Target: a DNA-binding protein with a helix-turn-helix domain, known from metagenomes: MTDEVKITRQRGGNHHPLSVRLFILEHLESVGEDYIASMHRAFKDALDRVALEKGRRRRYHKPRYHSFEVKVNMLAREGLVEFTGREEESDRHQFDNWPVKPLRRYYRLK

Starting binder, a nanobody numbered sequentially along the chain shown: QVQLQESGGGLVQAGGSLRLSCAASGNTSGVLSLGWYRQAPGKEREFVAAIFYNGGTRYADSVKGRFTISRDNAKNTVYLQMNSLKPEDTAVYYCASLLAGYWGQGTQVTVSS

Everything below, structures and effects alike, comes from computer prediction judged at the modelled interface; nothing was measured.

## Design 1: G30R/F52M/Y53F/Y102G

The G30R/F52M/Y53F/Y102G mutant was classed, by prediction, as affinity-reducing, so the starting design stayed the incumbent, the best design so far. In the binder's second loop (CDR2), Phe52 had rested against target Glu29 and Ser30, while Tyr53 had packed against target Phe23 and His27 and hydrogen-bonded to His27. Gly30, in the first loop (CDR1), only grazed the target, and Tyr102, in the third (CDR3), had no steady contact. The new side chains could not be placed with confidence. Phe53 lacks tyrosine's hydroxyl, which may have cost the bond to His27, but four changes came together and the blame cannot be divided.

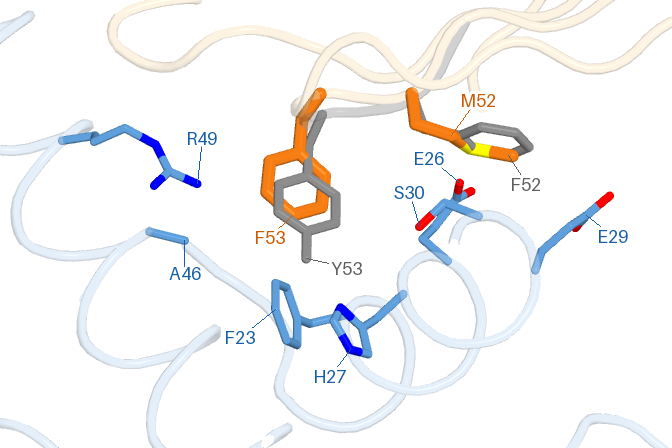
Y53F and F52M laid onto the earlier design's pose, with the old side chains gray, the new ones orange and target residues, including Phe23, His27, Glu29 and Ser30, blue. These views use one predicted model apiece and draw its polar contacts as dashes; some don't hold up in repeat predictions, and the text doesn't count them.

## Design 2: L98N

So here's the deal with the L98N variant: it was predicted to bind the target worse, and the incumbent stayed. Leu98 sits in CDR3 and had no steady contact with the target. Asn98 swaps a greasy side chain for a polar one of similar size, but the model gave it no reliable position. With no contact to lose, the interface does not explain the drop.

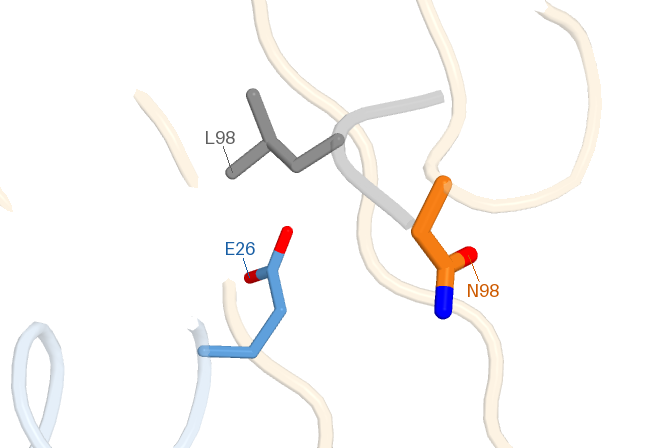
L98N laid onto the earlier design's pose, with target Glu26.

## Design 3: R58Y/Y102R

The binding outlook for R58Y/Y102R was likely negative, and the incumbent held its place. Arg58, in CDR2, had reached target Glu29 twice over, with a salt bridge and a side-chain hydrogen bond to that residue's backbone. Tyr102, in CDR3, had touched nothing steadily. Neither replacement settled into a trustworthy position. Tyrosine carries no positive charge, so Tyr58 could not have kept the salt bridge to Glu29. That is a plausible reason for the loss, though Y102R may have contributed.

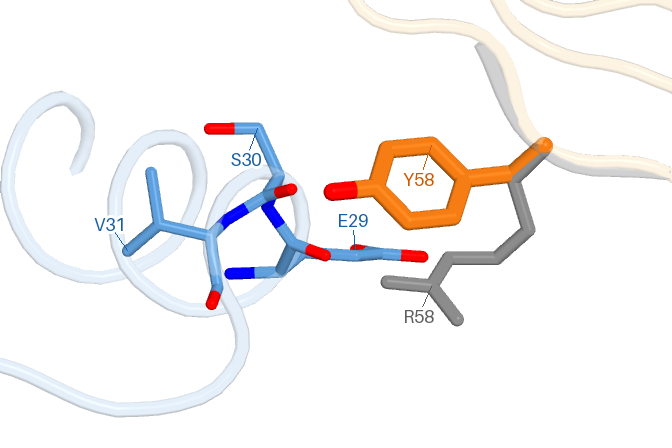
R58Y laid onto the earlier design's pose, with target Glu29, Ser30 and Val31.

## Design 4: G30R

A note on G30R, tried alone: this variant was predicted to bind the target about as tightly as the incumbent, which was therefore kept. Gly30 had grazed target Pro17, Leu18 and Val50; Arg30 only brushed Leu22. The binder shifted as a whole. Ser29 came to rest on target Pro17, Leu32 on target Phe23, and Asn73 hydrogen-bonded to target Glu53, while Val31 lost its packing on target Leu18. These gains and losses may have roughly cancelled. The arginine itself found no firm partner.

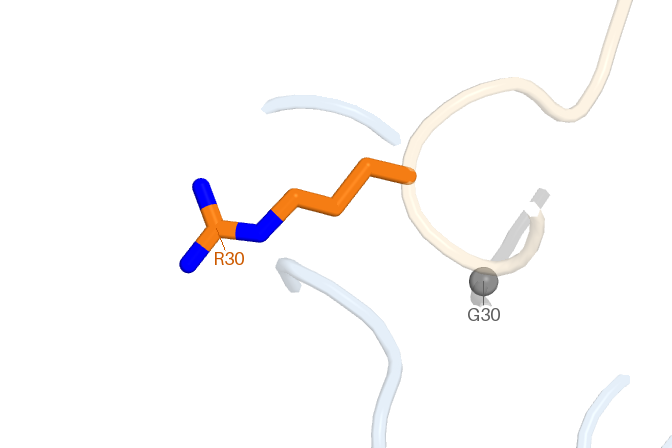
G30R, with the old binder laid onto the new pose; no target residue lies close enough to be drawn.

## Design 5: S29E/F52L/Y53V/G101T

The S29E/F52L/Y53V/G101T variant would bind the target worse, probably, and the incumbent remained. Ser29 in CDR1 had sat against target Lys54. In CDR2, Phe52 had covered target Glu29 and Ser30, and Tyr53 had held Phe23 and His27. Gly101 in CDR3 had no steady contact. None of the four new side chains was placed confidently. Valine is smaller than tyrosine and has no polar group, so Val53 could not have replaced the hydrogen bond to His27. That may have mattered, but the other three changes cannot be cleared.

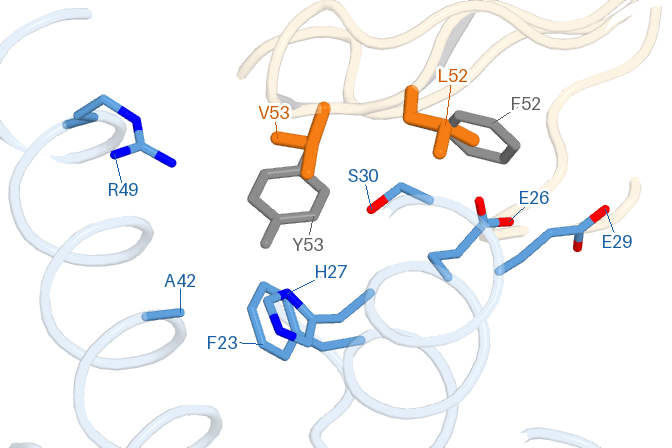
Y53V and F52L laid onto the earlier design's pose, with target Phe23, His27, Glu29 and Ser30 among the residues drawn.

## Design 6: R58K

Seemingly, the R58K variant's predicted affinity was higher than the incumbent's, and it became the new incumbent. Lys58 kept both of Arg58's links to target Glu29: the salt bridge and the side-chain hydrogen bond to the backbone. Lysine is also positively charged, which fits this acidic partner. The binder shifted too, bringing Ser29 against target Pro17 and Leu32 against target Leu18 and Phe23, while Val31 gave up Leu18. The gain may owe more to this resettling than to position 58 itself, where the contacts were unchanged.

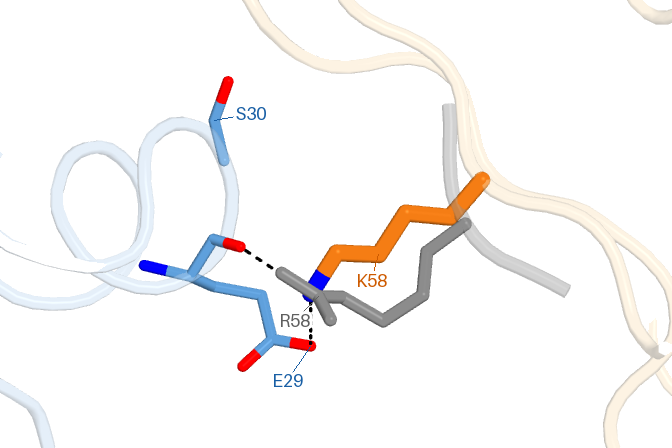
R58K, with target Glu29 and Ser30.

## Design 7: G30E/F52P

The G30E/F52P mutant was classed, by prediction, as strongly affinity-reducing, leaving the incumbent in place. Gly30 had made only light contact with target Pro17 and Leu22, whereas Phe52 had packed firmly on Glu29 and Ser30. The model was not sure where either new residue belonged. Proline is much smaller than phenylalanine and has no aromatic ring, so Pro52 probably covered less of the target. Glu30 arrived in the same design, so the large loss cannot be pinned on either change.

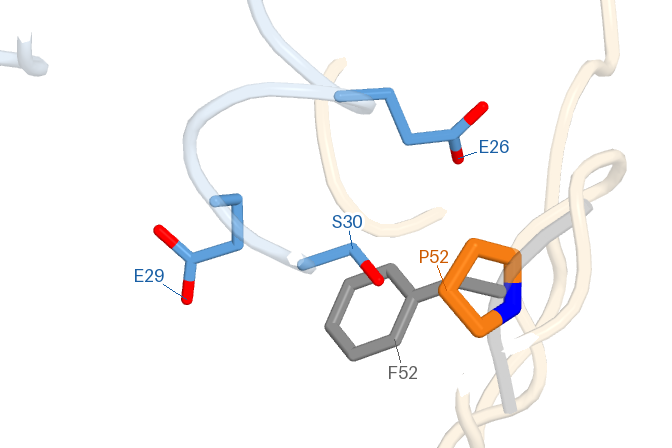
F52P, with target Glu26, Glu29 and Ser30.

## Design 8: Y53L

So here's the deal with the Y53L variant: it was predicted to bind the target far worse, and the incumbent was kept. By this point Tyr53 packed against target Phe23, His27 and Ala46 and hydrogen-bonded to His27. Leu53 is greasy enough for the nonpolar part of that patch, but it has neither an aromatic ring nor a hydroxyl, and its modelled position was not dependable. As the only change made, it ties the large loss to position 53. The likely reason is that leucine cannot supply the hydrogen bond.

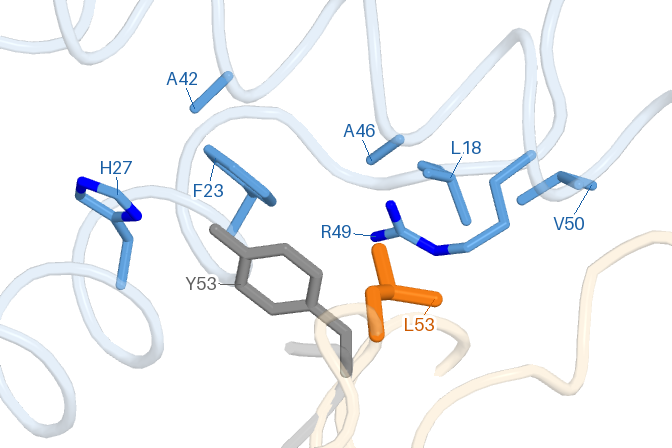
Y53L, with target Phe23, His27, Ala46 and neighboring residues.

## Design 9: Y53F

The binding outlook for Y53F was likely negative, by a wide margin, and the incumbent stood. Tyr53 had the same partners as before: target Phe23, His27 and Ala46, with a hydrogen bond to His27. Phenylalanine keeps the ring and drops only the hydroxyl, yet the model could not place it with confidence. This single change suggests that an aromatic ring alone was not enough here, and that the polar link to His27 carried real weight in the prediction.

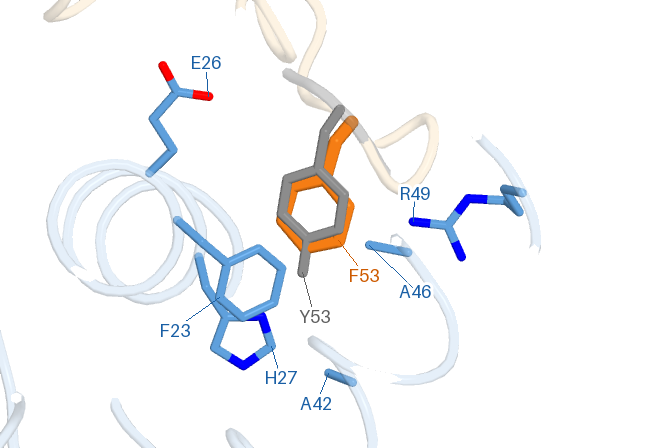
Y53F, with target Phe23, His27, Ala46 and neighboring residues.

## Design 10: Y53H/L98F

A note on Y53H/L98F: this variant was predicted to bind the target far less tightly than the incumbent, which did not change. Tyr53 had packed on target Phe23, His27 and Ala46 and hydrogen-bonded to His27; Leu98 had no steady contact. Neither His53 nor Phe98 took up a convincing position. Histidine is aromatic and polar but smaller than tyrosine, so it may have filled the patch less well. Phe98 could also have done harm, and this design does not separate the two.

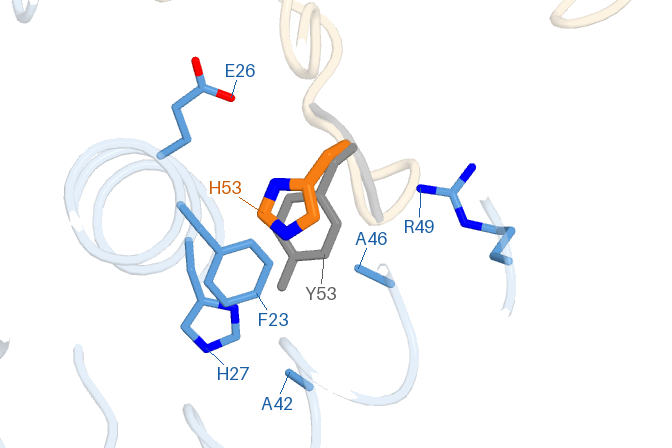
Y53H laid onto the earlier design's pose, with target Phe23, His27, Ala46 and neighboring residues.

## Design 11: S33D

The S33D variant would bind the target much worse, probably, so the incumbent carried on. Ser33, in CDR1, had hydrogen-bonded to target Glu26 through both its side chain and its backbone. Asp33 had no reliable modelled position. Aspartate and glutamate are both normally negatively charged, so the likely problem was repulsion where a small neutral side chain had been welcome. Nothing else was changed, so the predicted loss belongs to this position.

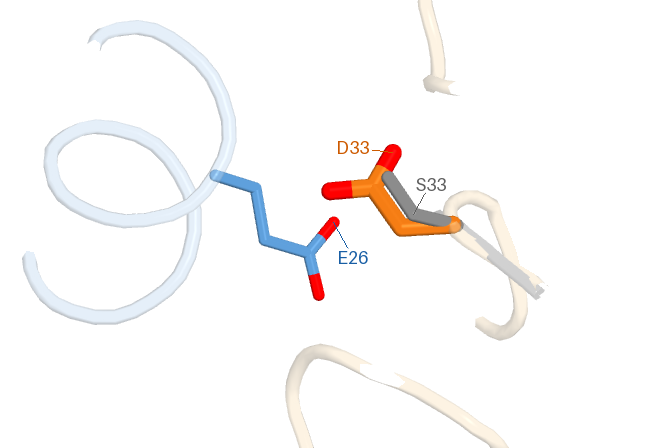
S33D laid onto the earlier design's pose, with target Glu26.

## Design 12: L99V

Seemingly, the L99V variant's predicted affinity was lower than the incumbent's, and the incumbent was retained. Leu99, in CDR3, had packed on target Leu22, Leu25 and Glu26. Val99 is just as nonpolar but shorter, and the model did not place it firmly. The loss probably reflects reduced reach into this patch, since size, not polarity, is what differs between the two side chains.

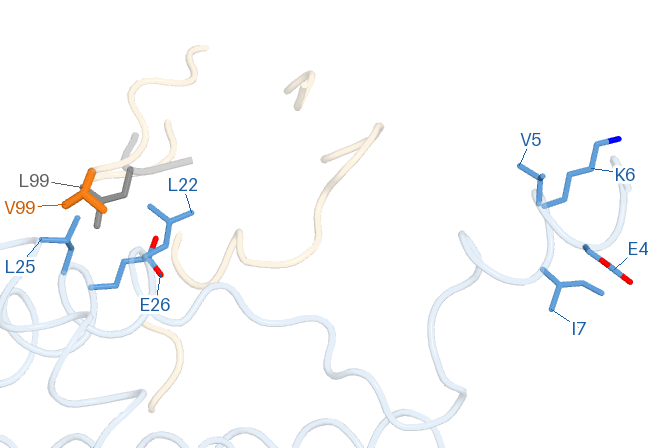
L99V, with target Leu22, Leu25, Glu26 and residues near the start of the target chain.

## Design 13: N54F/L98D

The N54F/L98D mutant was classed, by prediction, as strongly affinity-reducing, and the incumbent was untouched. Asn54, in CDR2, had hydrogen-bonded to target Ser30, while Leu98 had no steady partner. Both replacements were left without a confident placement. The side chain of phenylalanine cannot form an ordinary hydrogen bond, so Phe54 would have given up the link to Ser30. That may explain part of the large loss, but Asp98 came along with it.

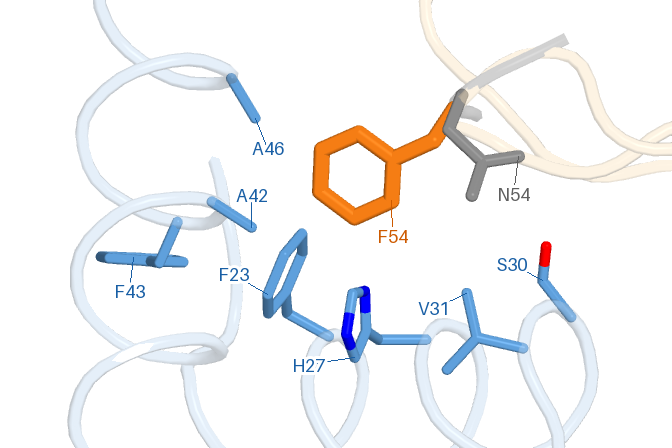
N54F laid onto the earlier design's pose, with target Ser30, Val31 and neighboring residues.

## Design 14: V31I/G56N

So here's the deal with the V31I/G56N variant: it was predicted to bind the target better, and it became the new incumbent. Residue 31, in CDR1, had no steady contact either before or after the change. Gly56, in CDR2, had none either, but the side chain of Asn56 hydrogen-bonded to the backbone of target Ser30. Glycine has no side chain that could do this, so the new bond is a reasonable source of the gain. Elsewhere, Leu99 lost its packing on target Leu22. The two changes were not tested apart.

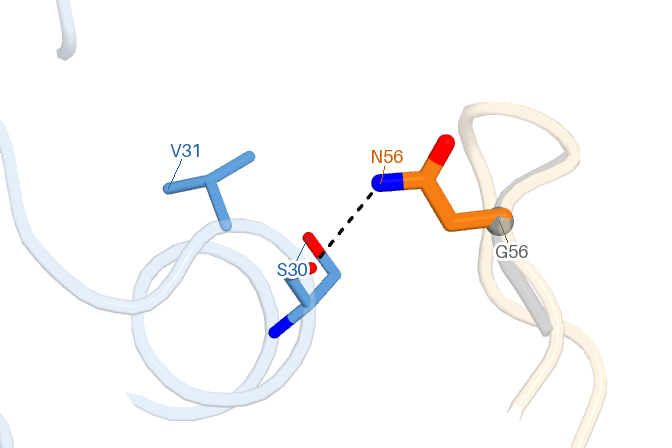
G56N, with target Ser30 and Val31.

## Design 15: L32M/F52H/K58N/L99Y

The binding outlook for L32M/F52H/K58N/L99Y was likely negative, and heavily so; the incumbent stayed. All four positions had been at work. Leu32 packed on target Leu18, Leu22, Phe23 and Glu26, Phe52 on Glu29 and Ser30, and Leu99 on Leu25 and Glu26, while Lys58 held Glu29 by a salt bridge and a hydrogen bond to its backbone. No replacement was confidently placed. Asparagine is uncharged, so Asn58 could not have kept the salt bridge, but the share of each change is unknown.

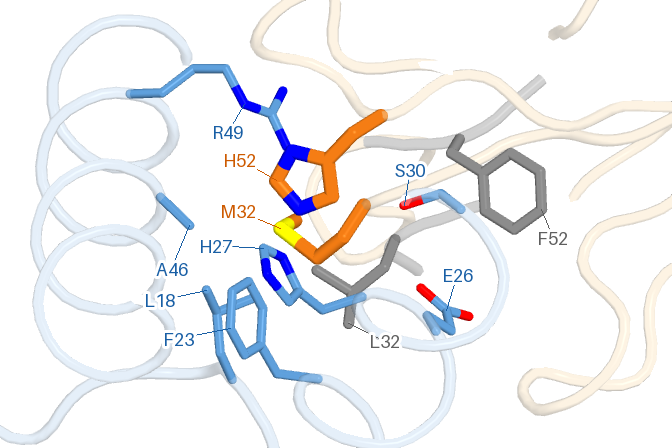
L32M and F52H, with target Leu18, Phe23, Glu26, Ser30 and neighboring residues.

## Design 16: L98N

A note on L98N, here made in a changed background: this variant was predicted to bind the target more tightly than the incumbent, and it took over that role. The same change had looked harmful in the starting design, before R58K, V31I and G56N were present. Position 98 had no steady contact with the target before or after, so the contacts explain neither the gain nor the reversal. The effect of a change can depend on the residues already around it.

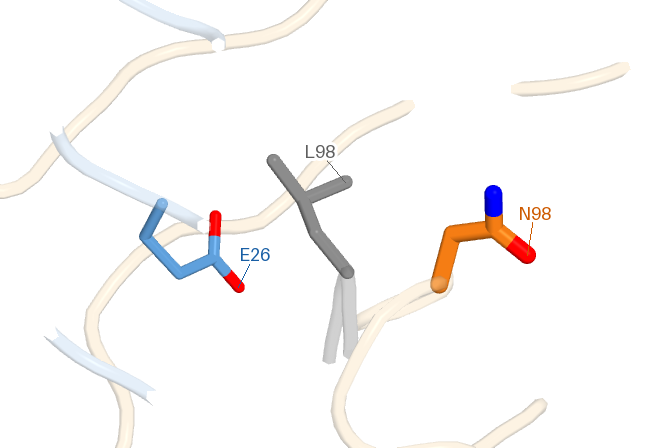
L98N, with target Glu26.

## Design 17: L32P

The L32P variant would bind the target far worse, probably, and the incumbent was kept. Leu32, in CDR1, had packed on four target residues: Leu18, Leu22, Phe23 and Glu26. Pro32 had no dependable modelled position. Proline's side chain is smaller and more rigid than leucine's, so it likely could not cover the same surface. This was a lone change, which makes position 32 important in its own right.

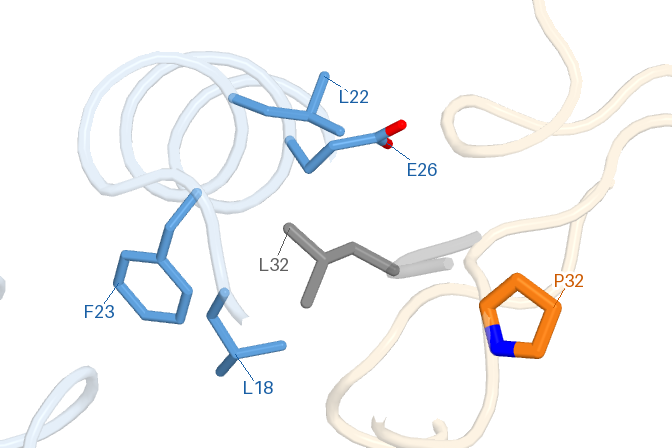
L32P laid onto the earlier design's pose, with target Leu18, Leu22, Phe23 and Glu26.

## Design 18: F52L/L99T

Seemingly, the F52L/L99T variant's predicted affinity was much lower than the incumbent's, so the incumbent remained. Phe52 had packed on target Glu29 and Ser30, and Leu99 on target Leu25 and Glu26. Neither Leu52 nor Thr99 was modelled with confidence. Threonine is smaller and more polar than leucine, a likely handicap beside target Leu25. Losing the aromatic ring at 52 may have hurt as well, and the pair cannot be untangled.

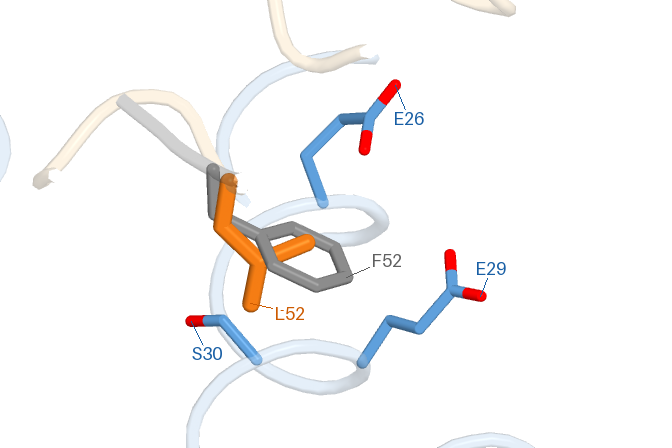
F52L laid onto the earlier design's pose, with target Glu26, Glu29 and Ser30.

## Design 19: G30R/L34M/N56I/G101E

The G30R/L34M/N56I/G101E mutant was classed, by prediction, as affinity-enhancing, and it became the incumbent. Ile56 gave up Asn56's hydrogen bond to the backbone of target Ser30 and packed on Ser30 and Val31 instead, a sensible match for a greasy side chain beside a valine. Arg30 and Glu101 only skimmed the target, and Met34, like Leu34, had no steady contact. Elsewhere, Asn98 gained packing on target Leu22, and Leu99 gained packing on Glu29 and a hydrogen bond from its backbone to Glu26. Ser29 lost a hydrogen bond to Lys54. No single change can claim the gain.

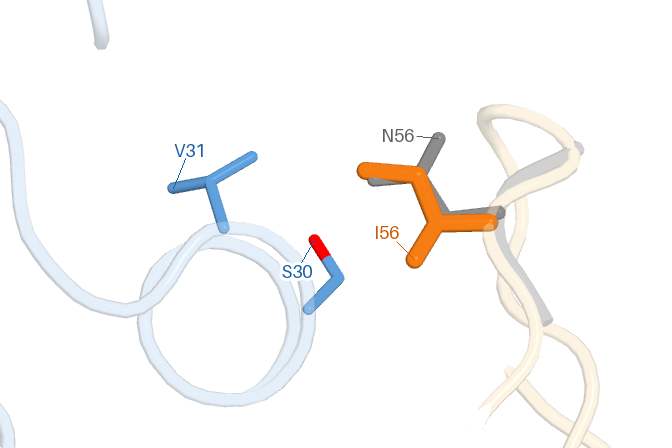
N56I, with target Ser30 and Val31.

## The best design

Design 19 finished as the best of all, predicted to bind far better than the starting binder. It carries G30R, V31I, L34M, G56I, R58K, L98N and G101E.

Final binder: QVQLQESGGGLVQAGGSLRLSCAASGNTSRILSMGWYRQAPGKEREFVAAIFYNGITKYADSVKGRFTISRDNAKNTVYLQMNSLKPEDTAVYYCASNLAEYWGQGTQVTVSS

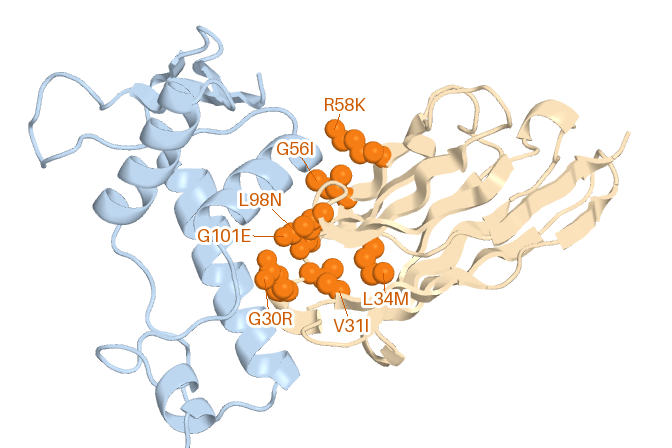
The whole final complex, with the target pale blue, the binder pale orange and the side chains that differ from the start shown as orange spheres.

## What this target wants from a binder

The predictions favor a binder that presses greasy and aromatic side chains onto the helix surface around target Leu22 to Ser30 and adds a few well-placed polar links. Position 53 is the clearest case. It wants tyrosine, which offers both a ring and a hydroxyl to the patch of Phe23, His27 and Ala46; phenylalanine and leucine each failed alone, and valine and histidine failed in company.

Positions 32 and 99 favor leucine. Proline at 32 and valine at 99 were each predicted to be harmful alone, and the other replacements lost only as part of larger sets. Phenylalanine at 52 is worth keeping, with less certainty, because it was never changed alone.

Position 58 favors a positive charge facing target Glu29, with lysine predicted to be better than arginine. In the final model its hydrogen bond to the Glu29 backbone remains, though the salt bridge is no longer clear. Position 33 favors a small neutral serine beside Glu26, and aspartate there is best avoided. Asparagine at 54 seems useful for its bond to Ser30, although its only replacement came with a second change.

Position 56 has room for a side chain: asparagine and then isoleucine both appeared in improved designs, always with other changes. Position 98 depends on its background, so asparagine is best judged alongside the neighbors it will have. Arginine at 30 looked neutral alone. Above all, the predictions advise against trading away the tyrosine at 53, shrinking the leucines, or setting a negative charge against Glu26.